The target is the recombination enhancement, RecA-dependent nuclease.

Target sequence: MVRKKKSVLTSDWEFCYLCGQQAECTHHVFGGSRRRTSTAEGFQVPLCNRCHNMSDNSVHFNRALELDLKQRCQAAYEKKHTREEFIKLIGRNYLE

Starting nanobody binder, numbered sequentially along the chain: EVQLVESGGGLVQAGGSLRLSCVASGITLSNFYQAWYRQPPGNERDWVATIFNDLTEYADSVKGRFTVSRDNAKNTLYLQMNSLEPEDTATYYCWDAEHRIWGQGTLVTVSS

Predicted starting complex, target first:
């Protein structure tokens, strides 16, 4: 049995976080140099390929959706940590 | 009780129009991701349309004929379906990603 991945946004790894259809990949909300941090802190969600990068409303082609997911991750992190801790971890504040 | 309830389906002649409603209760529809899906008889559930904030997207088979919208004051998601074809016959479901819930579906039958 494959070990479940960590996410601060959902416990359901079978279905796409956005559309509810079968998950096909893992989206790291903070990518690039922050990808390892996203894995470690659970700033990641399951997505189907359409919601990942194959539609205008996918996370890769919809900047407002990308920003919304980053804000949700910061809000979840700040339930147990300070904003200053988040900024040190990610390098930017996404909340007011 | 938390639920999404679709209505407005029925029997319609090809070329006709219907407006589907999806009313949320026990929760408030946010500007986050909502969608319409449909399941033709004996087939898998297919994506139809998506709305996030004021941005919309449509499956190629319905583009130009269907319009998704949300009225936050009425806590309702809509699907306006024009120029209906027999291939549009399906049970239509709404989906709210914020709360991860499906509606029960409303049947649309398009006769030739």
């Amino acid at each position: 049995m494959v070990r479940k991945k960590k996410s601060v946004l959902t416990s359901d790894w079978e279905f796409c976080y956005l559309c509810g259809q079968q998950a096909e990949c893992t989206h790291h909300v903070f990518g690039g140099s922050r990808r390892r941090t996203s894995t470690a802190e659970g700033f990641q969600v399951p997505l189907c390929n359409r919601c990942h990068n194959m539609s205008d409303n996918s996370v890769h082609f919809n900047r407002a959706l990308e920003l919304d997911l980053k804000q949700r991750c910061q809000a979840a992190y700040e339930k147990k940590h300070t904003r200053e801790e988040f900024i040190k971890l990610i390098g930017r504040n996404y909340l007011e | 009780e938390v639920q999404l309830v679709e209505s407005g389906g029925g029997l319609v002649q090809a070329g006709g129009s219907l407006r589907l409603s999806c009313v949320a209760s026990g929760i408030t529809l946010s500007n986050f991701y909502q969608a319409w899906y449909r399941q033709p008889p004996g087939n898998e559930r297919d994506w139809v349309a998506t709305i996030f904030n004021d941005l919309t997207e449509y499956a190629d088979s319905v583009k130009g004929r269907f319009t998704v919208s949300r009225d936050n004051a009425k806590n309702t998601l809509y699907l306006q379906m024009n120029s209906l074809e027999p291939e549009d016959t399906a049970t239509y479901y709404c989906w709210d990603a914020e709360h991860r819930i499906w509606g029960q579906g409303t049947l649309v039958t398009v006769s030739s």

All structures and binding effects described here are computed predictions, not experimental measurements.

## Mutant 1

Q: What do T50I, E57D and A97Q do to the starting binder? Its T50 grazes target N57, and its A97 rests on target L18. Its E57 forms a salt bridge with target R50 and hydrogen bonds to target S55 and the backbone of D56 and N57.

A: Predicted affinity falls, and the starting design remains the current lead. No reliable pose emerges. Aspartate may be too short for glutamate's contacts, or either larger side chain may fit poorly.

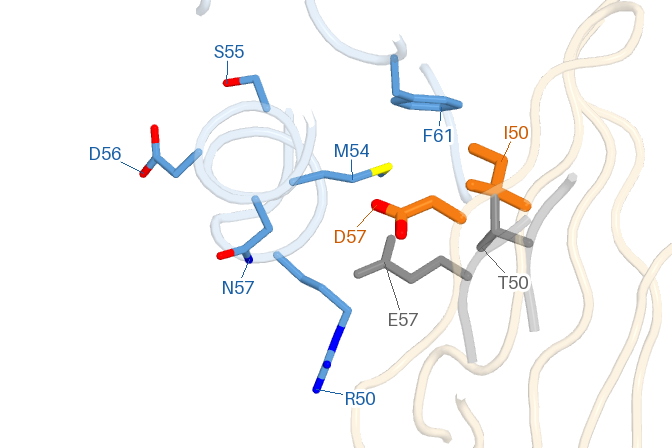
Binder E57D and T50I near target R50, S55, D56 and N57, with old side chains gray, new ones orange and target residues blue. Throughout, dashed lines are the polar contacts of just the one model drawn; the description keeps to bonds found in a majority of the models.

## Mutant 2

Q: What about E57Y, W95I and R100I? Binder E57 pairs with target R50. In CDR3, W95 covers target C19 and G20 and hydrogen-bonds to the L18 backbone, while R100 bridges to target D12 and bonds to the C16 and Y17 backbone.

A: The result is a large predicted loss. The binder's placement is uncertain, perhaps because two salt bridges and a broad ring are removed together.

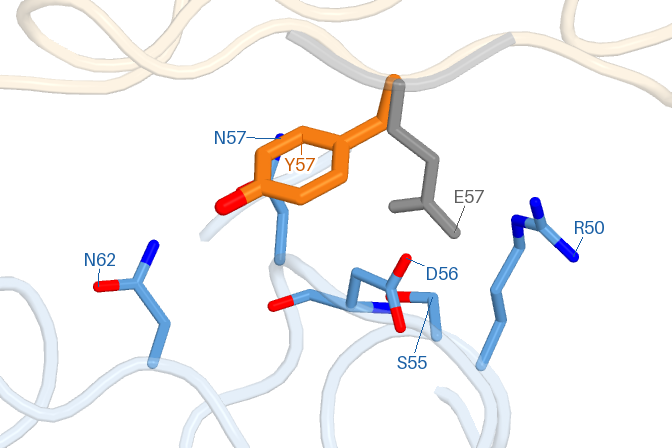
E57Y near target R50, S55 and N57, overlaid on the earlier pose.

## Mutant 3

Q: How does Y33F with E57K fare? In CDR1, binder Y33 lies against target L18 and C19, and E57 in CDR2 still has its salt bridge to target R50.

A: Predicted affinity rises sharply, making this the current lead. Binder F33 touches target L18, F61 and L65, a hydrophobic patch that plausibly favors a ring without a hydroxyl. K57 hydrogen-bonds to target N57 and leans on F61, despite sitting near the positive R50. Binder F52 and L55 also gain contact with target F61, and L55 with H60. The two mutations' shares cannot be separated here.

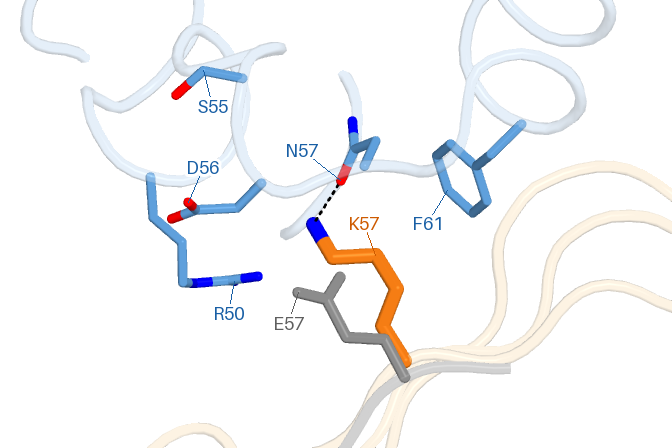
E57K with target R50, N57 and F61.

## Mutant 4

Q: What follows from F33M, F52L and L55R? Binder F33 touches target L18, F61 and L65; F52 spans the helical target residues F61, A64, L65 and D68; and L55 meets target H60 and F61.

A: This mutant is predicted to bind much worse. M33 loses target L65, L52 loses D68, and R55 gives up F61 while hydrogen-bonding to H60 and touching A64. Binder Y37 also loses its hydrogen bond to the target C19 backbone. New contacts form elsewhere, but probably do not replace the packing of two rings.

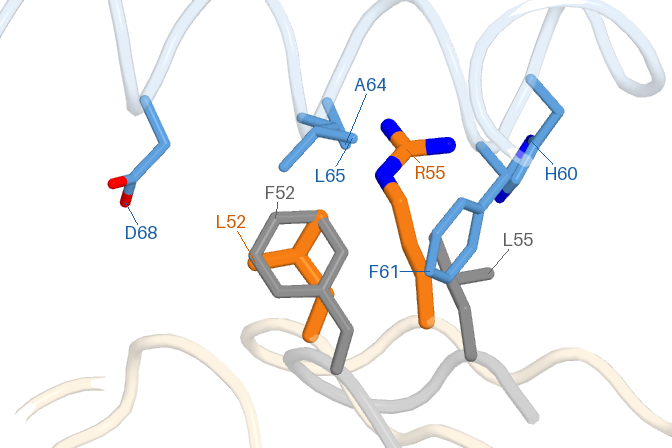
F52L and L55R beside target H60, F61, A64, L65 and D68.

## Mutant 5

Q: What happens with F32M and L55I? Binder F32 nestles among target Y17, L18, D68, L69 and R72, while L55 rests on target H60 and F61.

A: Predicted affinity drops steeply, and the model finds no convincing pose. Both mutations keep a hydrophobic side chain, so shape may matter: methionine lacks a flat ring, and isoleucine branches closer to the backbone than leucine.

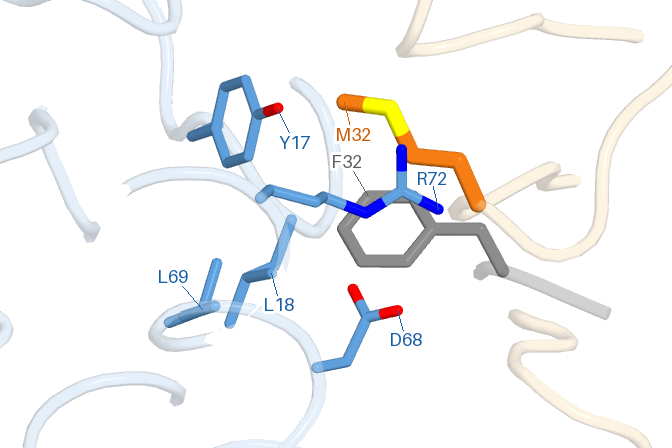
F32M among target Y17, L18, D68, L69 and R72.

## Mutant 6

Q: And F32Y with A97D? Binder F32 and A97 both touch target L18, with F32 also reaching the helix at D68, L69 and R72.

A: A large predicted loss follows, with no dependable pose. Both mutations bring polar groups toward a leucine, where shedding their bound water could be costly.

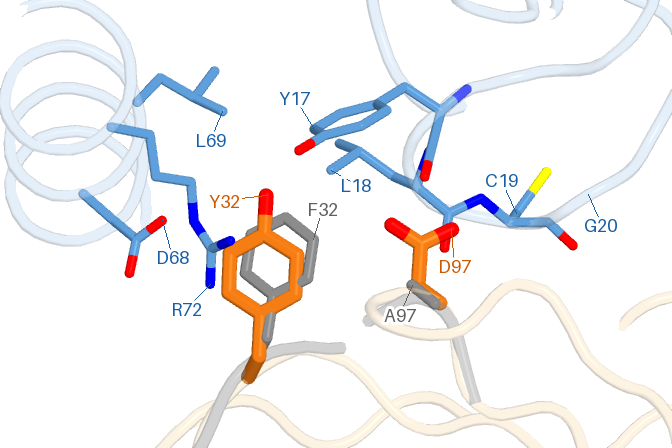
F32Y and A97D around target Y17, L18 and R72, overlaid on the earlier pose.

## Mutant 7

Q: What if F32Y comes with F33T and R100L? The binder's two phenylalanines share target L18, and its R100 holds target D12 and the backbone of C16 and Y17.

A: The binder is predicted to bind far worse, and its position is unresolved. Threonine is probably too small to cover the hydrophobic patch, and leucine cannot make arginine's polar bonds, though no single cause is established.

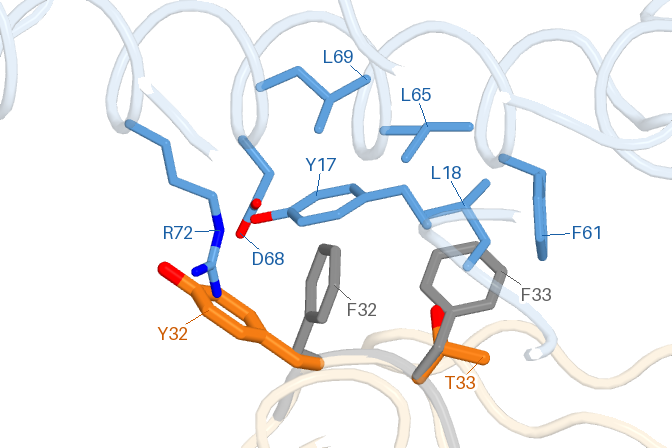
F32Y and F33T near target L18, F61, L65 and R72, overlaid on the earlier pose.

## Mutant 8

Q: What is the effect of F33Y and Q34L? Binder F33 sits on target L18, F61 and L65, whereas Q34 makes no lasting contact.

A: Predicted affinity falls a long way. Y33 returns to target L18 and C19, leaving F61 and L65, even as binder K57 gains a salt bridge to target D56. L34 stays off the target. The hydroxyl is the likelier cause, although Q34L could affect the binder's own structure.

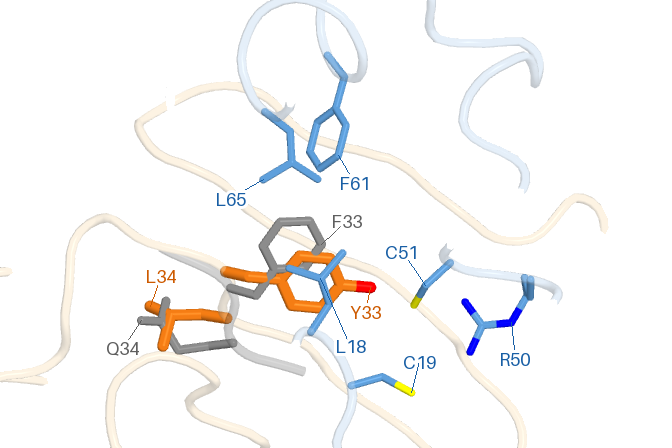
F33Y and Q34L near target L18, C19, F61 and L65.

## Mutant 9

Q: How do F33L and L55S perform? Binder F33 links target L18 to F61 and L65, and L55 covers target H60 and F61.

A: They bring a large predicted loss. L33 retains only target L18, and S55 only F61. Binder W95 picks up target L18, but the smaller side chains likely leave too much of the helix uncovered.

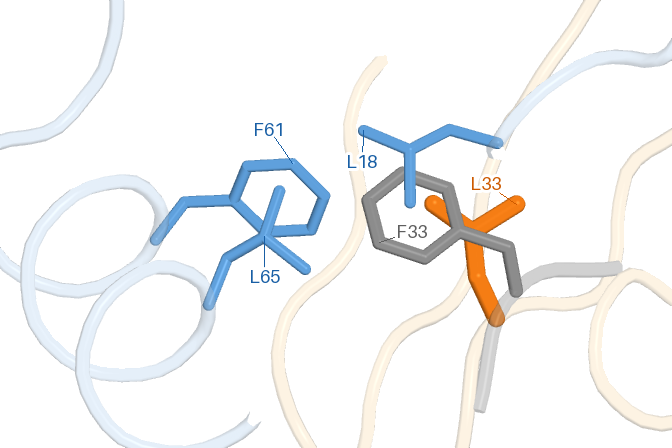
F33L with target L18, F61 and L65.

## Mutant 10

Q: What comes of F32W, F33L and F52Y? Binder F32 and F52 both touch target D68, with F32 also on L69, and F33 contacts target L18, F61 and L65.

A: Predicted binding is much weaker. W32 and Y52 each hydrogen-bond to target D68, but W32 loses L69 and L33 loses F61. The bond from binder Y37 to target C19 also disappears. The added hydrogen bonds apparently do not make up for these changes.

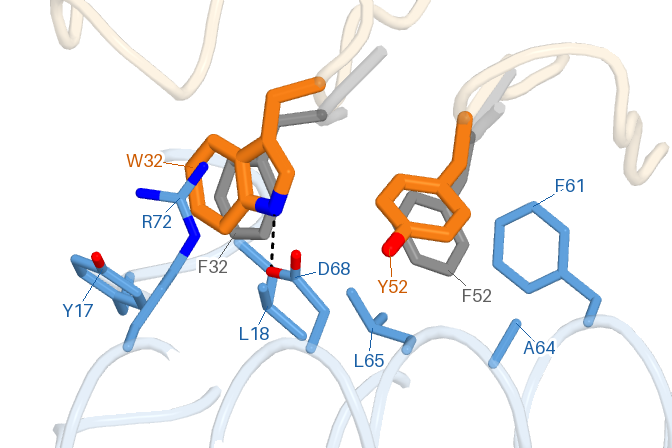
F32W and F52Y around target Y17, L18, L65, D68 and R72.

## Mutant 11

Q: Where do L55F, W95Y and H99N take the design? Binder L55 touches target H60 and F61; W95 lies on target C19 and G20 and bonds to the L18 backbone; H99 has no stable contact.

A: This mutant is predicted to bind better and becomes the current lead. F55 keeps target H60 and F61 and adds A64. Y95 still covers target C19 and G20, and N99 makes no steady contact. The backbone hydrogen bonds from binder positions 95 and 100 are lost. Broader packing by F55 may outweigh that, but its effect is not isolated.

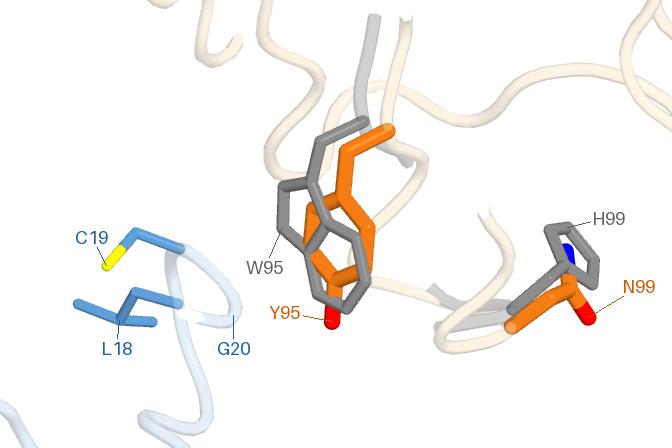
W95Y and H99N, with target L18, C19 and G20.

## Mutant 12

Q: What do F55I and A97I do? Binder F55 lies across target H60, F61 and A64, and the small A97 abuts target L18.

A: Predicted affinity falls heavily, and no pose can be trusted. Isoleucine may cover the helix poorly at binder position 55, crowd the interface at 97, or both.

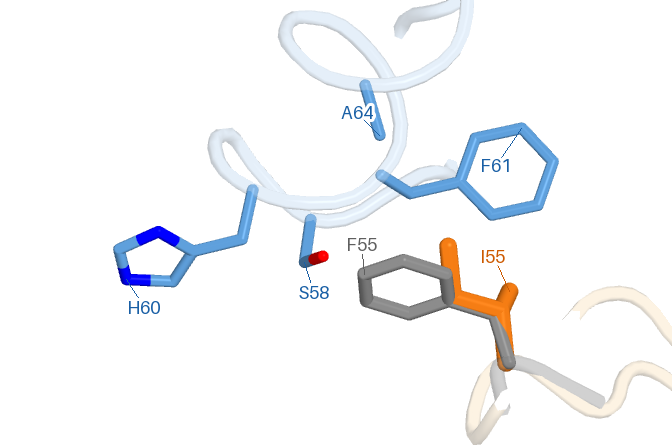
F55I near target H60, F61 and A64, overlaid on the earlier pose.

## Mutant 13

Q: How does S30T combine with F33Y? Binder S30 has no persistent contact, while F33 meets target L18, F61 and L65.

A: The predicted loss is large. T30 stays clear of the target, and Y33 keeps only L18. Tyrosine again misses target F61 and L65, strengthening the inference that its hydroxyl does not suit this patch.

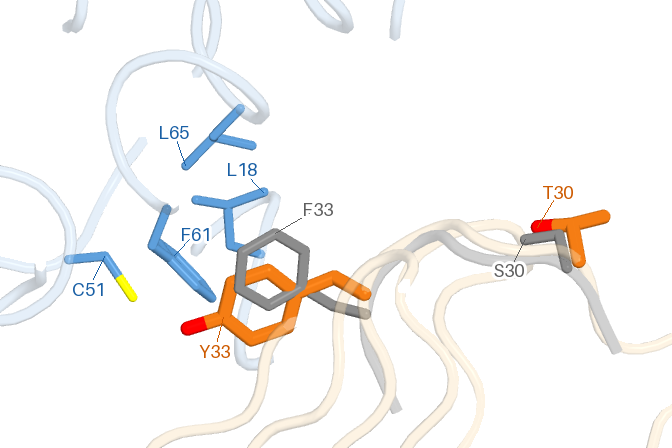
F33Y and S30T, with target L18, F61 and L65.

## Mutant 14

Q: What about A97D, E98W and R100S in CDR3? In the current lead, A97 touches target L18, E98 forms a salt bridge with target R72, and R100 hydrogen-bonds to target T10.

A: The mutant is predicted to bind far worse, and it adopts a different pose. W98 now lies against target Q21, C48 and R50, hydrogen-bonding to Q21 and, through backbone, R50. D97 only brushes target R50, and S100 has no steady partner. Losing the salt bridge while placing a charge by target L18 may disfavor the original arrangement.

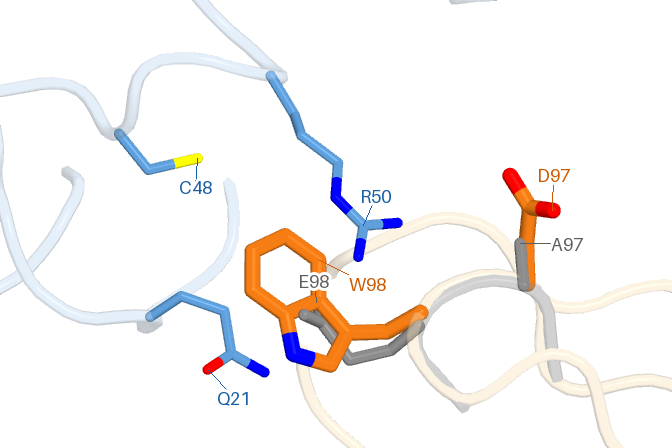
E98W and A97D near target Q21, C48 and R50, with the old binder overlaid on the new pose.

## Mutant 15

Q: What results from F33W, F55P and Y95L? Binder F33 and F55 share target F61, and Y95 covers target C19 and G20.

A: Predicted affinity is much lower, with no well-defined pose. Tryptophan may be too bulky, proline may distort CDR2, and leucine offers the target loop no flat face. Any of these could contribute.

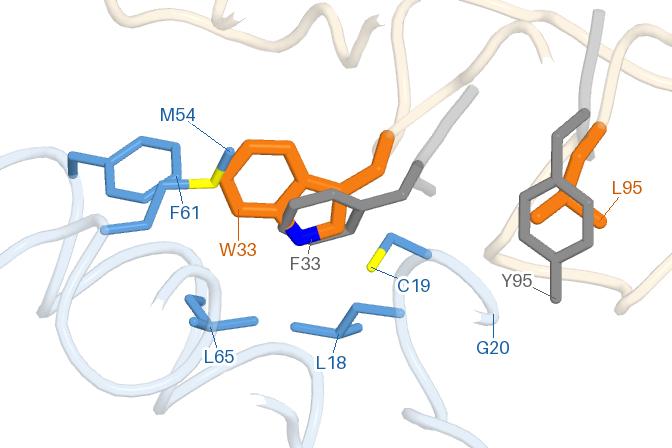
F33W and Y95L near target L18, C19, G20, F61 and L65.

## Mutant 16

Q: What happens with S30T, N31D and N53K? None of these binder residues, two in CDR1 and one in CDR2, touches the target consistently.

A: There is a predicted gain, and this becomes the current lead. K53 forms a salt bridge with target D68. D31 sits near that same negative charge, which should be unfavorable, and T30 makes no steady contact. The salt bridge is the most plausible source of the gain, although K53 is never tested alone.

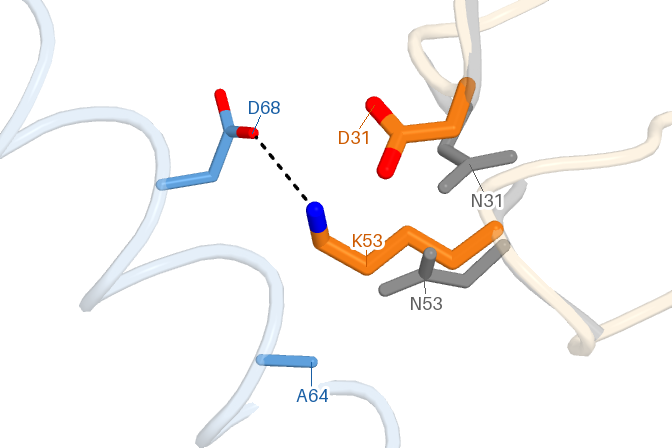
N53K and N31D near target A64 and D68.

## What the target wants

Mutant 16 is the best design overall and is predicted to bind far better than the start, with a confidently modelled interface. It carries S30T, N31D, Y33F, N53K, L55F, E57K, W95Y and H99N.

Final sequence: EVQLVESGGGLVQAGGSLRLSCVASGITLTDFFQAWYRQPPGNERDWVATIFKDFTKYADSVKGRFTVSRDNAKNTLYLQMNSLEPEDTATYYCYDAENRIWGQGTLVTVSS

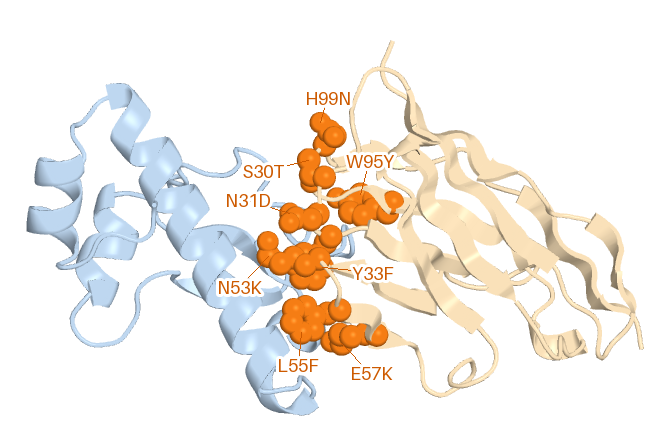
The final complex, with the target pale blue, the binder pale orange and side chains that differ from the start as orange spheres.

The predictions favor phenylalanines at binder positions 32, 33, 52 and 55, covering target Y17 and L18 and the helical surface from H60 to R72. The evidence is strongest at 33, where every alternative appears in a design with weaker predicted binding. They also favor an aromatic at binder position 95 over target C19 and G20, and a small alanine at 97 beside target L18.

Around this core, the favored design pairs binder K53 with target D68 and E98 with target R72, while K57 reaches target N57 and F61. It retains R100 by target D12, and framework residues Y37, W47 and W102 against target Q21, R50 and G20 respectively.

The predictions argue against hydroxyls on the rings at binder positions 32 and 33, isoleucine at 55, bulk or charge at 97, and trading hydrophobic coverage for extra hydrogen bonds. Because every mutant combines mutations, these preferences remain inferences.